# Shaping a nanobody against a lipocalin-like domain

The target was a lipocalin-like domain-containing protein from Bacteroidota: MKKITILFLFLATLLSCSSNDISTSKDYQEKWQLTQMTGRMANSETTGSNMEWQEFYLLNANGTFTKSREKNKVVTQISGTYRLVNSSNGNILQFTYSSESEIIGSCSSLLKEEMYFQSENIFFSNWQQCDGPGLKYEKEY

The starting binder was a 115-residue nanobody: QVQLVESGGGLVQAGGSLRLSCAASGFTSLLSIIYWYRQAPGKEREWVAAIGNAGDYIEYADSVKGRFTISRDNAKNTVYLQMNSLKPEDTAVYYCYVKLGSEYWGQGTQVTVSA

Modelled complex:
């Protein structure tokens, strides 16, 4: 009675996954996560949930950033601009804030922080040089 | 892994123009100063130009000021060197370079400027 017309539907998207090189220009962000804290004592390194606080930087393509710290379930966020400067030992990352905050950790300025790179995916705060904690940040994807 | 790949070199007559590209991969371009260097046969590698992440830090060697323009497209993770008013002394292999802890060099692209 009814003839079933088999419509051959290609439900598989014939597009293989696009190249991993597809870029999202103006919305691109980089997240740098605090992964290790170091105190002054030997074997004072802490990681993960054992760290005194959790923290990250979100860097935007336009040269702005947001810093976020969670400590004792309280989240504090502040923003500013970042720059790279050339030095004899490689690039120095400078964060400049628009206002003071308790989460700024710096040797010499209430409104600036400086980071130095160990590799393309790791930087450290210079705050340890003036009795701050050792703070290691790693790039997240 | 960090990779830098130059392209756009070639043969051009004096007074001509070329545009070089440096495509970067395997690192975050937001936190890098990218450099152009060049090396002529029998000479040491010399710095040509530099550009920061936002394009607000730009420097040139005196020998190329006014003729070369460096620019950056962060969306494509690519740095460009527009070379105008080329001279025979600009003949060299051109390299892009970045240092973030370790040093990274591209393979180079040949630029030849004939009289």
């Amino acid at each position: 009675m009814k003839k079933i017309t088999i419509l051959f539907l290609f439900l598989a998207t014939l597009l293989s996954c696009s190249s991993n090189d597809i870029s999202t220009s103006k919305d691109y962000q980089e997240k740098w996560q605090l992964t290790q804290m170091t105190g002054r004592m030997a074997n004072s390194e802490t990681t993960g949930s054992n760290m005194e606080w959790q923290e990250f930087y979100l860097l935007n393509a336009n040269g702005t950033f947001t810093k976020s710290r969670e400590k004792n379930k309280v989240v504090t966020q502040i923003s500013g601009t970042y720059r790279l400067v050339n030095s004899s030992n490689g690039n120095i990352l400078q964060f400049t804030y628009s206002s003071e905050s308790e989460i700024i950790g710096s040797c010499s300025s209430l409104l600036k922080e400086e980071m130095y790179f160990q590799s393309e995916n790791i930087f450290f705060s210079n705050w340890q040089q003036c009795d701050g904690p050792g703070l290691k940040y790693e790039k997240e994807y | 892994q960090v990779q830098l790949v130059e392209s756009g070199g070639g043969l051009v007559q004096a007074g001509g123009s070329l545009r070089l590209s440096c495509a970067a991969s395997g690192f975050t371009s937001l936190l890098s100063i990218i450099y152009w260097y060049r090396q002529a046969p029998g000479k040491e590698r010399e710095w040509v130009a530099a550009i920061g992440n936002a394009g607000d830090y730009i420097e040139y060697a005196d020998s190329v000021k006014g003729r070369f323009t460096i620019s950056r497209d962060n969306a494509k993770n690519t740095v460009y060197l527009q070379m105008n008013s080329l001279k025979p002394e600009d003949t060299a292999v051109y390299y892009c370079y970045v240092k973030l802890g370790s040093e990274y060099w591209g393979q180079g692209t040949q630029v030849t400027v004939s009289a």

The site lay mostly on the target's strands, at residues 29–30, 32, 59–60, 82–86, 91 and 117–119, with Ala61, Asn89, Gly90 and Glu120 in loops. Numbering is sequential along each chain, not by an antibody scheme.

All structures and outcomes here are model predictions, untested by experiment. Each mutant carried swaps in the binder and was compared with the template, the best design so far. The starting nanobody had no reliable pose on the target.

## 1. Tyr57His

Tyr57, in CDR2, had no defined partner. With histidine there, predicted binding was essentially unchanged. The pose remained uncertain, and the template stayed.

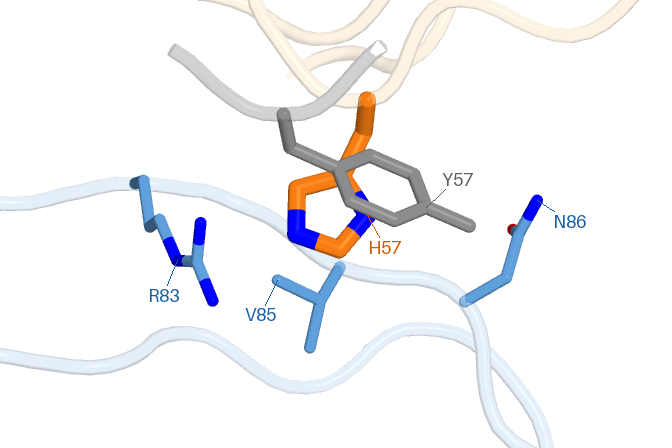
Tyr57His near target Arg83, Val85 and Asn86, with the old side chain gray, the new one orange and target residues blue. These views use one predicted model apiece and draw its polar contacts as dashes; only those that persist from model to model count as bonds in the text.

## 2. Ser29Asp/Ile33Thr/Leu100Arg

Two CDR1 residues and one in CDR3, all without known contacts, became more polar. The mutant was less likely to bind, by the model, and was dropped. Losing two hydrophobic side chains may have hurt, but no dependable pose emerged to show how.

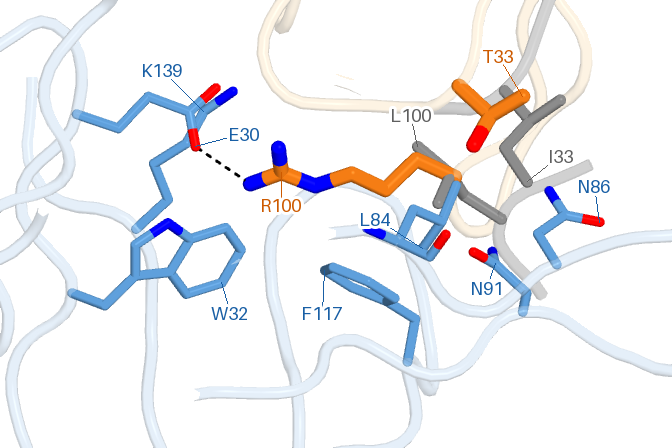
Leu100Arg and Ile33Thr with target Trp32, Asn86, Asn91 and Phe117.

## 3. Ser32Glu

This swap placed a longer, acidic side chain at a CDR1 position with no established contacts. Predicted binding stayed about level, so the template remained. With neither design docking convincingly, the comparison said little about this position.

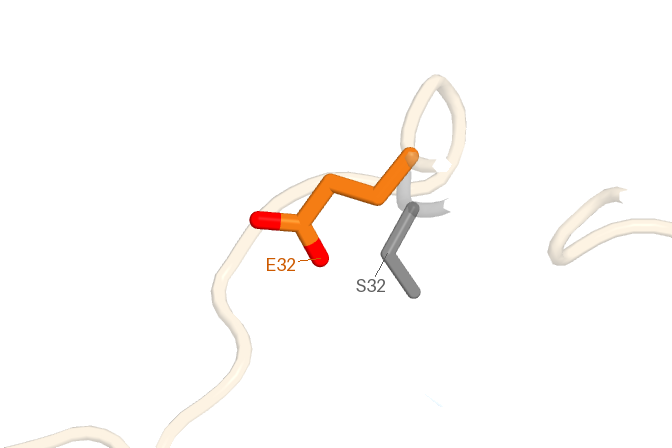
Ser32Glu, with the old binder overlaid on the new pose and no target residue close enough to draw.

## 4. Leu31Phe/Ser32Ala/Tyr35Phe/Ser102Arg

Three swaps fell in CDR1 and one in CDR3, again with no prior contacts to go on. The modelled interface improved, and this mutant became the template.

A defined pose appeared. Phe31 packed against target Tyr82 and Leu84, while Ala32 grazed Leu84 and Asn91. Phe35 rested on target Asn86, and Arg102 on Ser119. A more hydrophobic CDR1 plausibly suited the tyrosine and leucine opposite, though no single swap could be credited.

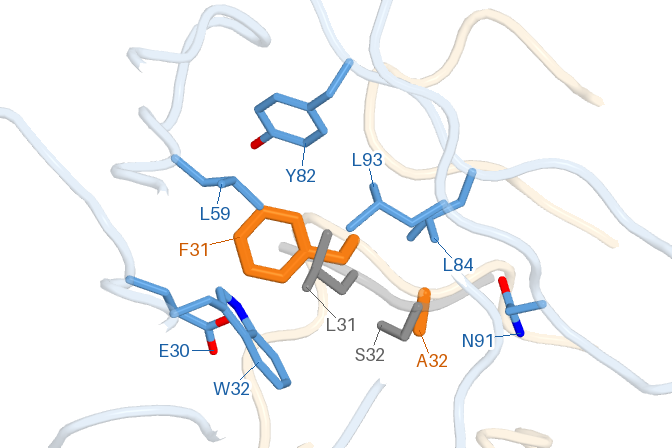
Leu31Phe and Ser32Ala with target Tyr82, Leu84 and Asn91.

## 5. Ala32Ile

Ala32 lightly touched target Leu84 and Asn91. Isoleucine sharply reduced predicted binding and was rejected. The pose dissolved, suggesting that this arrangement left too little room for a branched side chain. Light contact need not mean spare space.

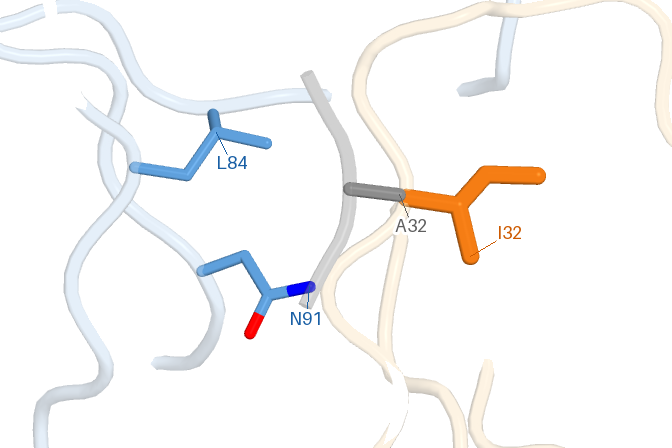
Ala32Ile beside target Leu84 and Asn91.

## 6. Gly101Arg

Gly101, in CDR3, brushed target Phe117, Gln118 and Ser119. With arginine, the modelled interface deteriorated severely and the pose became uncertain, so glycine stayed. The loop may have needed glycine's backbone freedom, or lain too near the strand to fit a side chain.

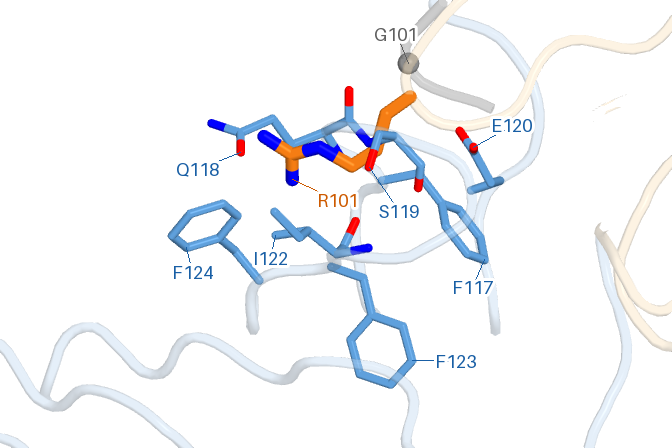
Gly101Arg overlaid on the template's pose, near target Phe117, Gln118, Ser119 and Glu120.

## 7. Asn53Tyr

Asn53, in CDR2, made glancing contact with target Tyr82, Arg83 and Leu84. Tyrosine improved predicted binding and was carried forward.

The ring itself only skimmed target Ala61, but the pose shifted. The backbone of framework Val2 gained a hydrogen bond to target Glu120, and the binder's Tyr104 traded its bond to that glutamate's side chain for one to its backbone. Binder Ile33 lost its packing on target Asn91. The benefit probably came from this reseating more than from the ring's own contact.

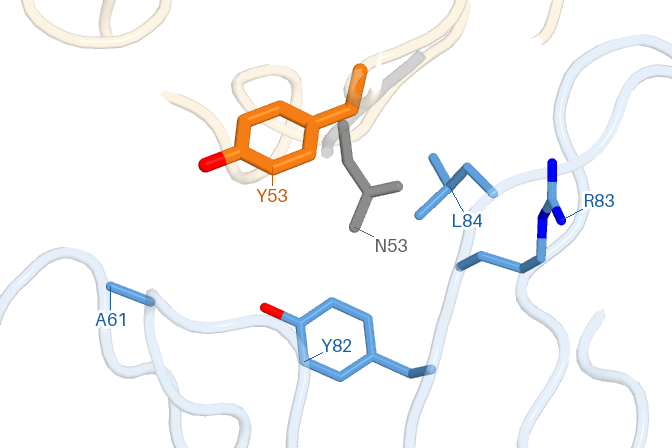
Asn53Tyr with target Ala61, Tyr82, Arg83 and Leu84.

## 8. Thr28Ile/Tyr57Pro/Tyr104Ser

All three original residues made hydrogen bonds: Thr28 in CDR1 to target Glu30, Tyr57 to Asn86, and Tyr104 in CDR3 to Glu120. By the model, the mutant was far less likely to bind, and it was discarded. No clear pose survived. Removing polar contacts and two rings while constraining CDR2 with proline offered several possible causes.

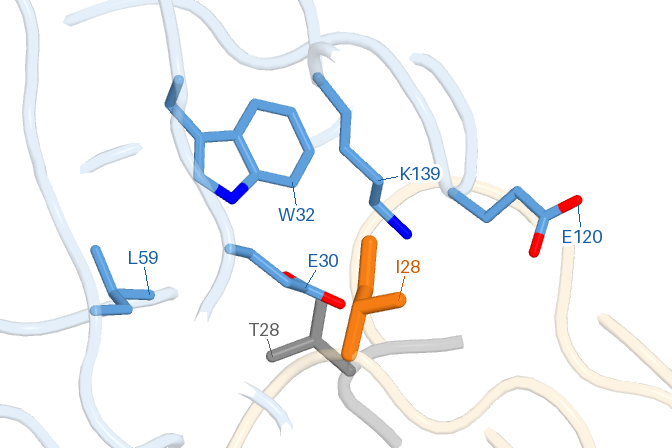
Thr28Ile overlaid on the template's pose, near target Glu30, Trp32 and Leu59.

## 9. Phe27Ser/Gly101Leu/Tyr104His

Phe27, in CDR1, grazed target Glu30, Glu120 and Lys139. Gly101 skirted target residues 117–119, and Tyr104 packed and hydrogen-bonded at Glu120. Predicted binding fell steeply, leaving the template in place. The pose was lost, as when Gly101 alone was replaced, although the two aromatic swaps could also have contributed.

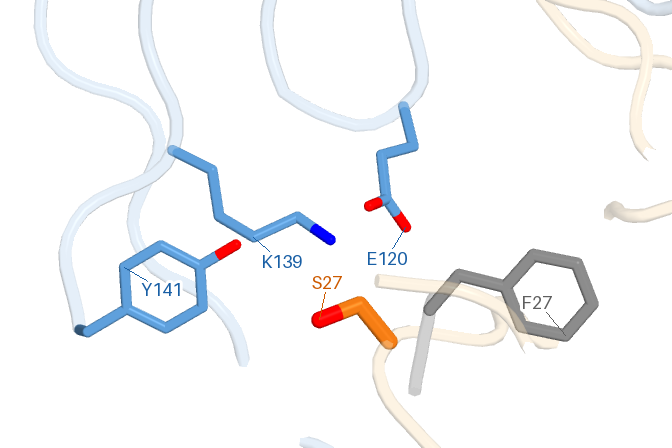
Phe27Ser overlaid on the template's pose, near target Glu120, Lys139 and Tyr141.

## 10. Gly26Tyr/Ile33Gln/Gly101Thr/Tyr104Asp

In CDR1, Gly26 just reached target Glu120, while Ile33 packed on Val85 and Asn86 and bonded through its backbone to Asn91. Gly101 and Tyr104 lay along target residues 117–120. The modelled interface deteriorated greatly, and the swaps were dropped. The binder no longer docked reliably. Aspartate may have been repelled by Glu120, but replacing two glycines and a hydrophobic contact confounded that reading.

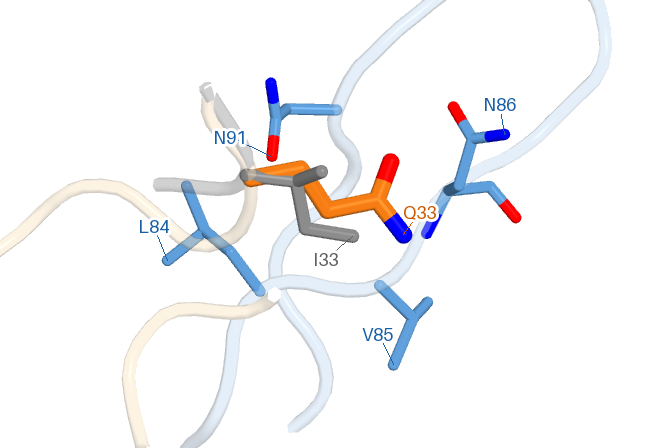
Ile33Gln overlaid on the template's pose, near target Val85, Asn86 and Asn91.

## 11. Gly26Lys/Leu30Trp/Ala32Tyr

All three CDR1 positions grew. Gly26 had brushed target Glu120, Leu30 had no steady partner, and Ala32 had grazed Leu84 and Asn91. Predicted binding was greatly reduced, so the template stood. The loss of a defined pose fitted crowding at position 32, without proving it.

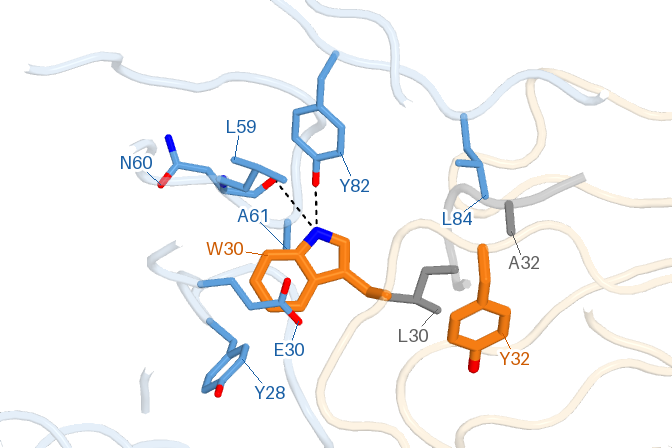
Leu30Trp and Ala32Tyr with target Leu59, Tyr82 and Leu84.

## 12. Thr28Tyr

Thr28 packed on target Glu30 and hydrogen-bonded to it through both backbone and side chain. Tyrosine made binding much less likely, by the model, and was not kept. No trustworthy pose remained, perhaps because the long, rigid ring could not fit there.

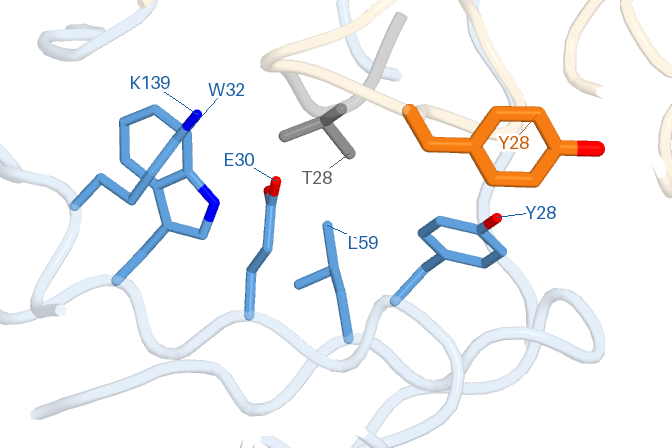
Thr28Tyr overlaid on the template's pose, near target Glu30, Trp32 and Leu59.

## 13. Thr28Leu

The same threonine, bonded to target Glu30, was exchanged for an aliphatic residue. The modelled interface improved greatly, giving a new template.

Leu28 gave up the hydrogen bonds and packed on target Trp32, Leu59 and Phe117. Binder Phe27 gained packing on target Tyr82, and binder Ile33 regained it on Asn91. Leucine apparently had the right size and shape for this hydrophobic patch. Covering it was probably worth more than polar bonds that must compete with water.

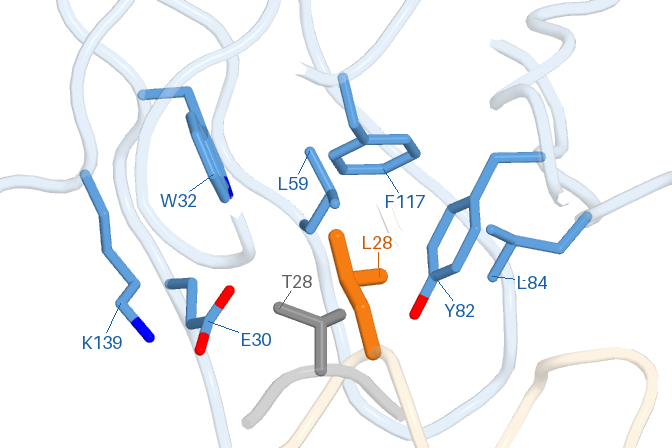
Thr28Leu with target Glu30, Trp32, Leu59 and Phe117.

## 14. Leu30Asn/Phe31Leu/Leu100Gln

Leu30 had no consistent contact, Phe31 lay on target Tyr82, and Leu100 packed against Asn91, Phe117 and Glu120. Predicted binding dropped heavily, and the mutant was set aside. Its pose was unresolved. A polar amide at position 100 may have suited Phe117 poorly, though that swap was not isolated.

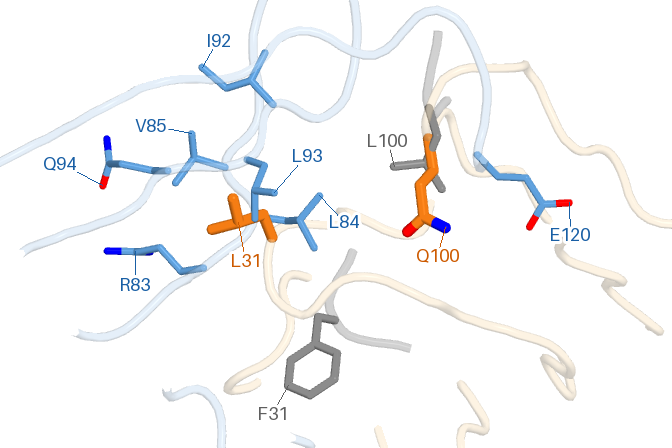
Leu100Gln and Phe31Leu overlaid on the template's pose, with target Leu84, Leu93 and Glu120.

## 15. Phe31Leu/Ala32Ser/Gly55Gln

Phe31 packed on target Tyr82, Ala32 skimmed Leu84 and Asn91, and Gly55 in CDR2 had no lasting partner. Predicted binding barely moved, and the template was retained.

Leu31 and Ser32 kept the same contacts, and Gln55 found none. Binder Phe27 picked up target Asn60, while binder Leu28 lost Leu59. Leucine at 31 thus seemed acceptable, pointing to the other two swaps in mutant 14.

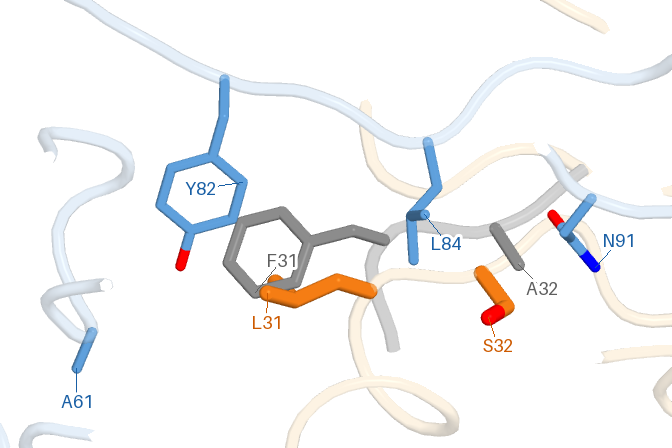
Phe31Leu and Ala32Ser with target Tyr82, Leu84 and Asn91.

## 16. Ile33Val/Phe35Asp/Tyr104Phe

Ile33 packed on target Asn86 and Asn91, with a backbone bond to the latter. Phe35 scarcely reached Asn86, and Tyr104 packed on Glu120 and bonded to its backbone. Predicted binding improved, and all three swaps were kept.

Val33 retained its backbone bond and packed on target Val85 and Asn86, while Asp35 had no steady contact. Phe104 still lay on Glu120, without the hydrogen bond. That glutamate gained a salt bridge from binder Arg102 and a backbone-to-backbone bond with Leu100. Binder Val2 lost its bond to Glu120, and Leu28 its packing on target Leu59. Closer engagement of CDR3 may explain the gain, which could not be assigned to one swap.

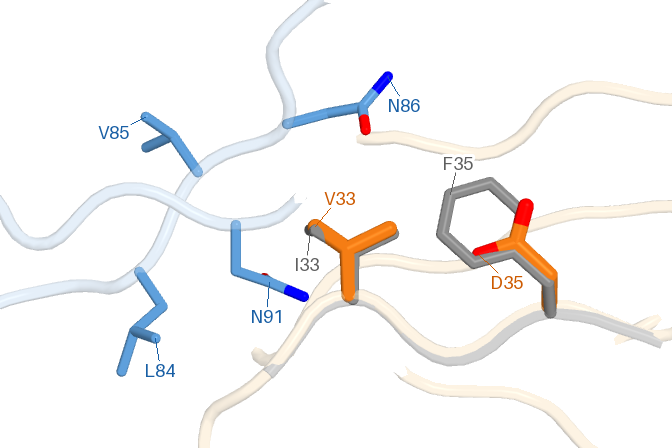
Ile33Val and Phe35Asp with target Val85, Asn86 and Asn91.

## What the predictions favored

Mutant 16 was the best design overall, with a confidently modelled interface and far better predicted binding than the start: QVQLVESGGGLVQAGGSLRLSCAASGFLSLFAVIDWYRQAPGKEREWVAAIGYAGDYIEYADSVKGRFTISRDNAKNTVYLQMNSLKPEDTAVYYCYVKLGREFWGQGTQVTVSA

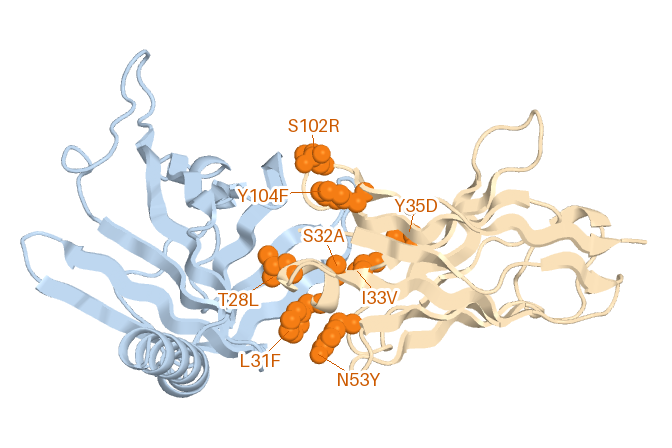
The final complex, with the target pale blue, the binder pale orange and side chains differing from the start as orange spheres.

The predictions favored hydrophobic cover for target Trp32 and Phe117, supplied by binder Leu28, with Leu100 also reaching Phe117. Target Tyr82 was covered by Phe27 and by phenylalanine or leucine at 31.

Polar contacts held the rest. Target Asn91 took hydrogen bonds from the backbones of binder Val33 and Lys99, and Asn86 took one from Tyr57. Valine or isoleucine at 33 supplied packing nearby. Target Glu120 was surrounded by binder Val2, Leu100, a positive Arg102 and an aromatic ring at 104, whose hydroxyl was dispensable.

The model favored keeping alanine or serine at 32 and glycine at 101. The clearest swaps to avoid were tyrosine at 28, isoleucine at 32 and arginine at 101. Polar residues at 33 or 100, and small or charged ones at 104, were also suspect, though they were tried only alongside other swaps.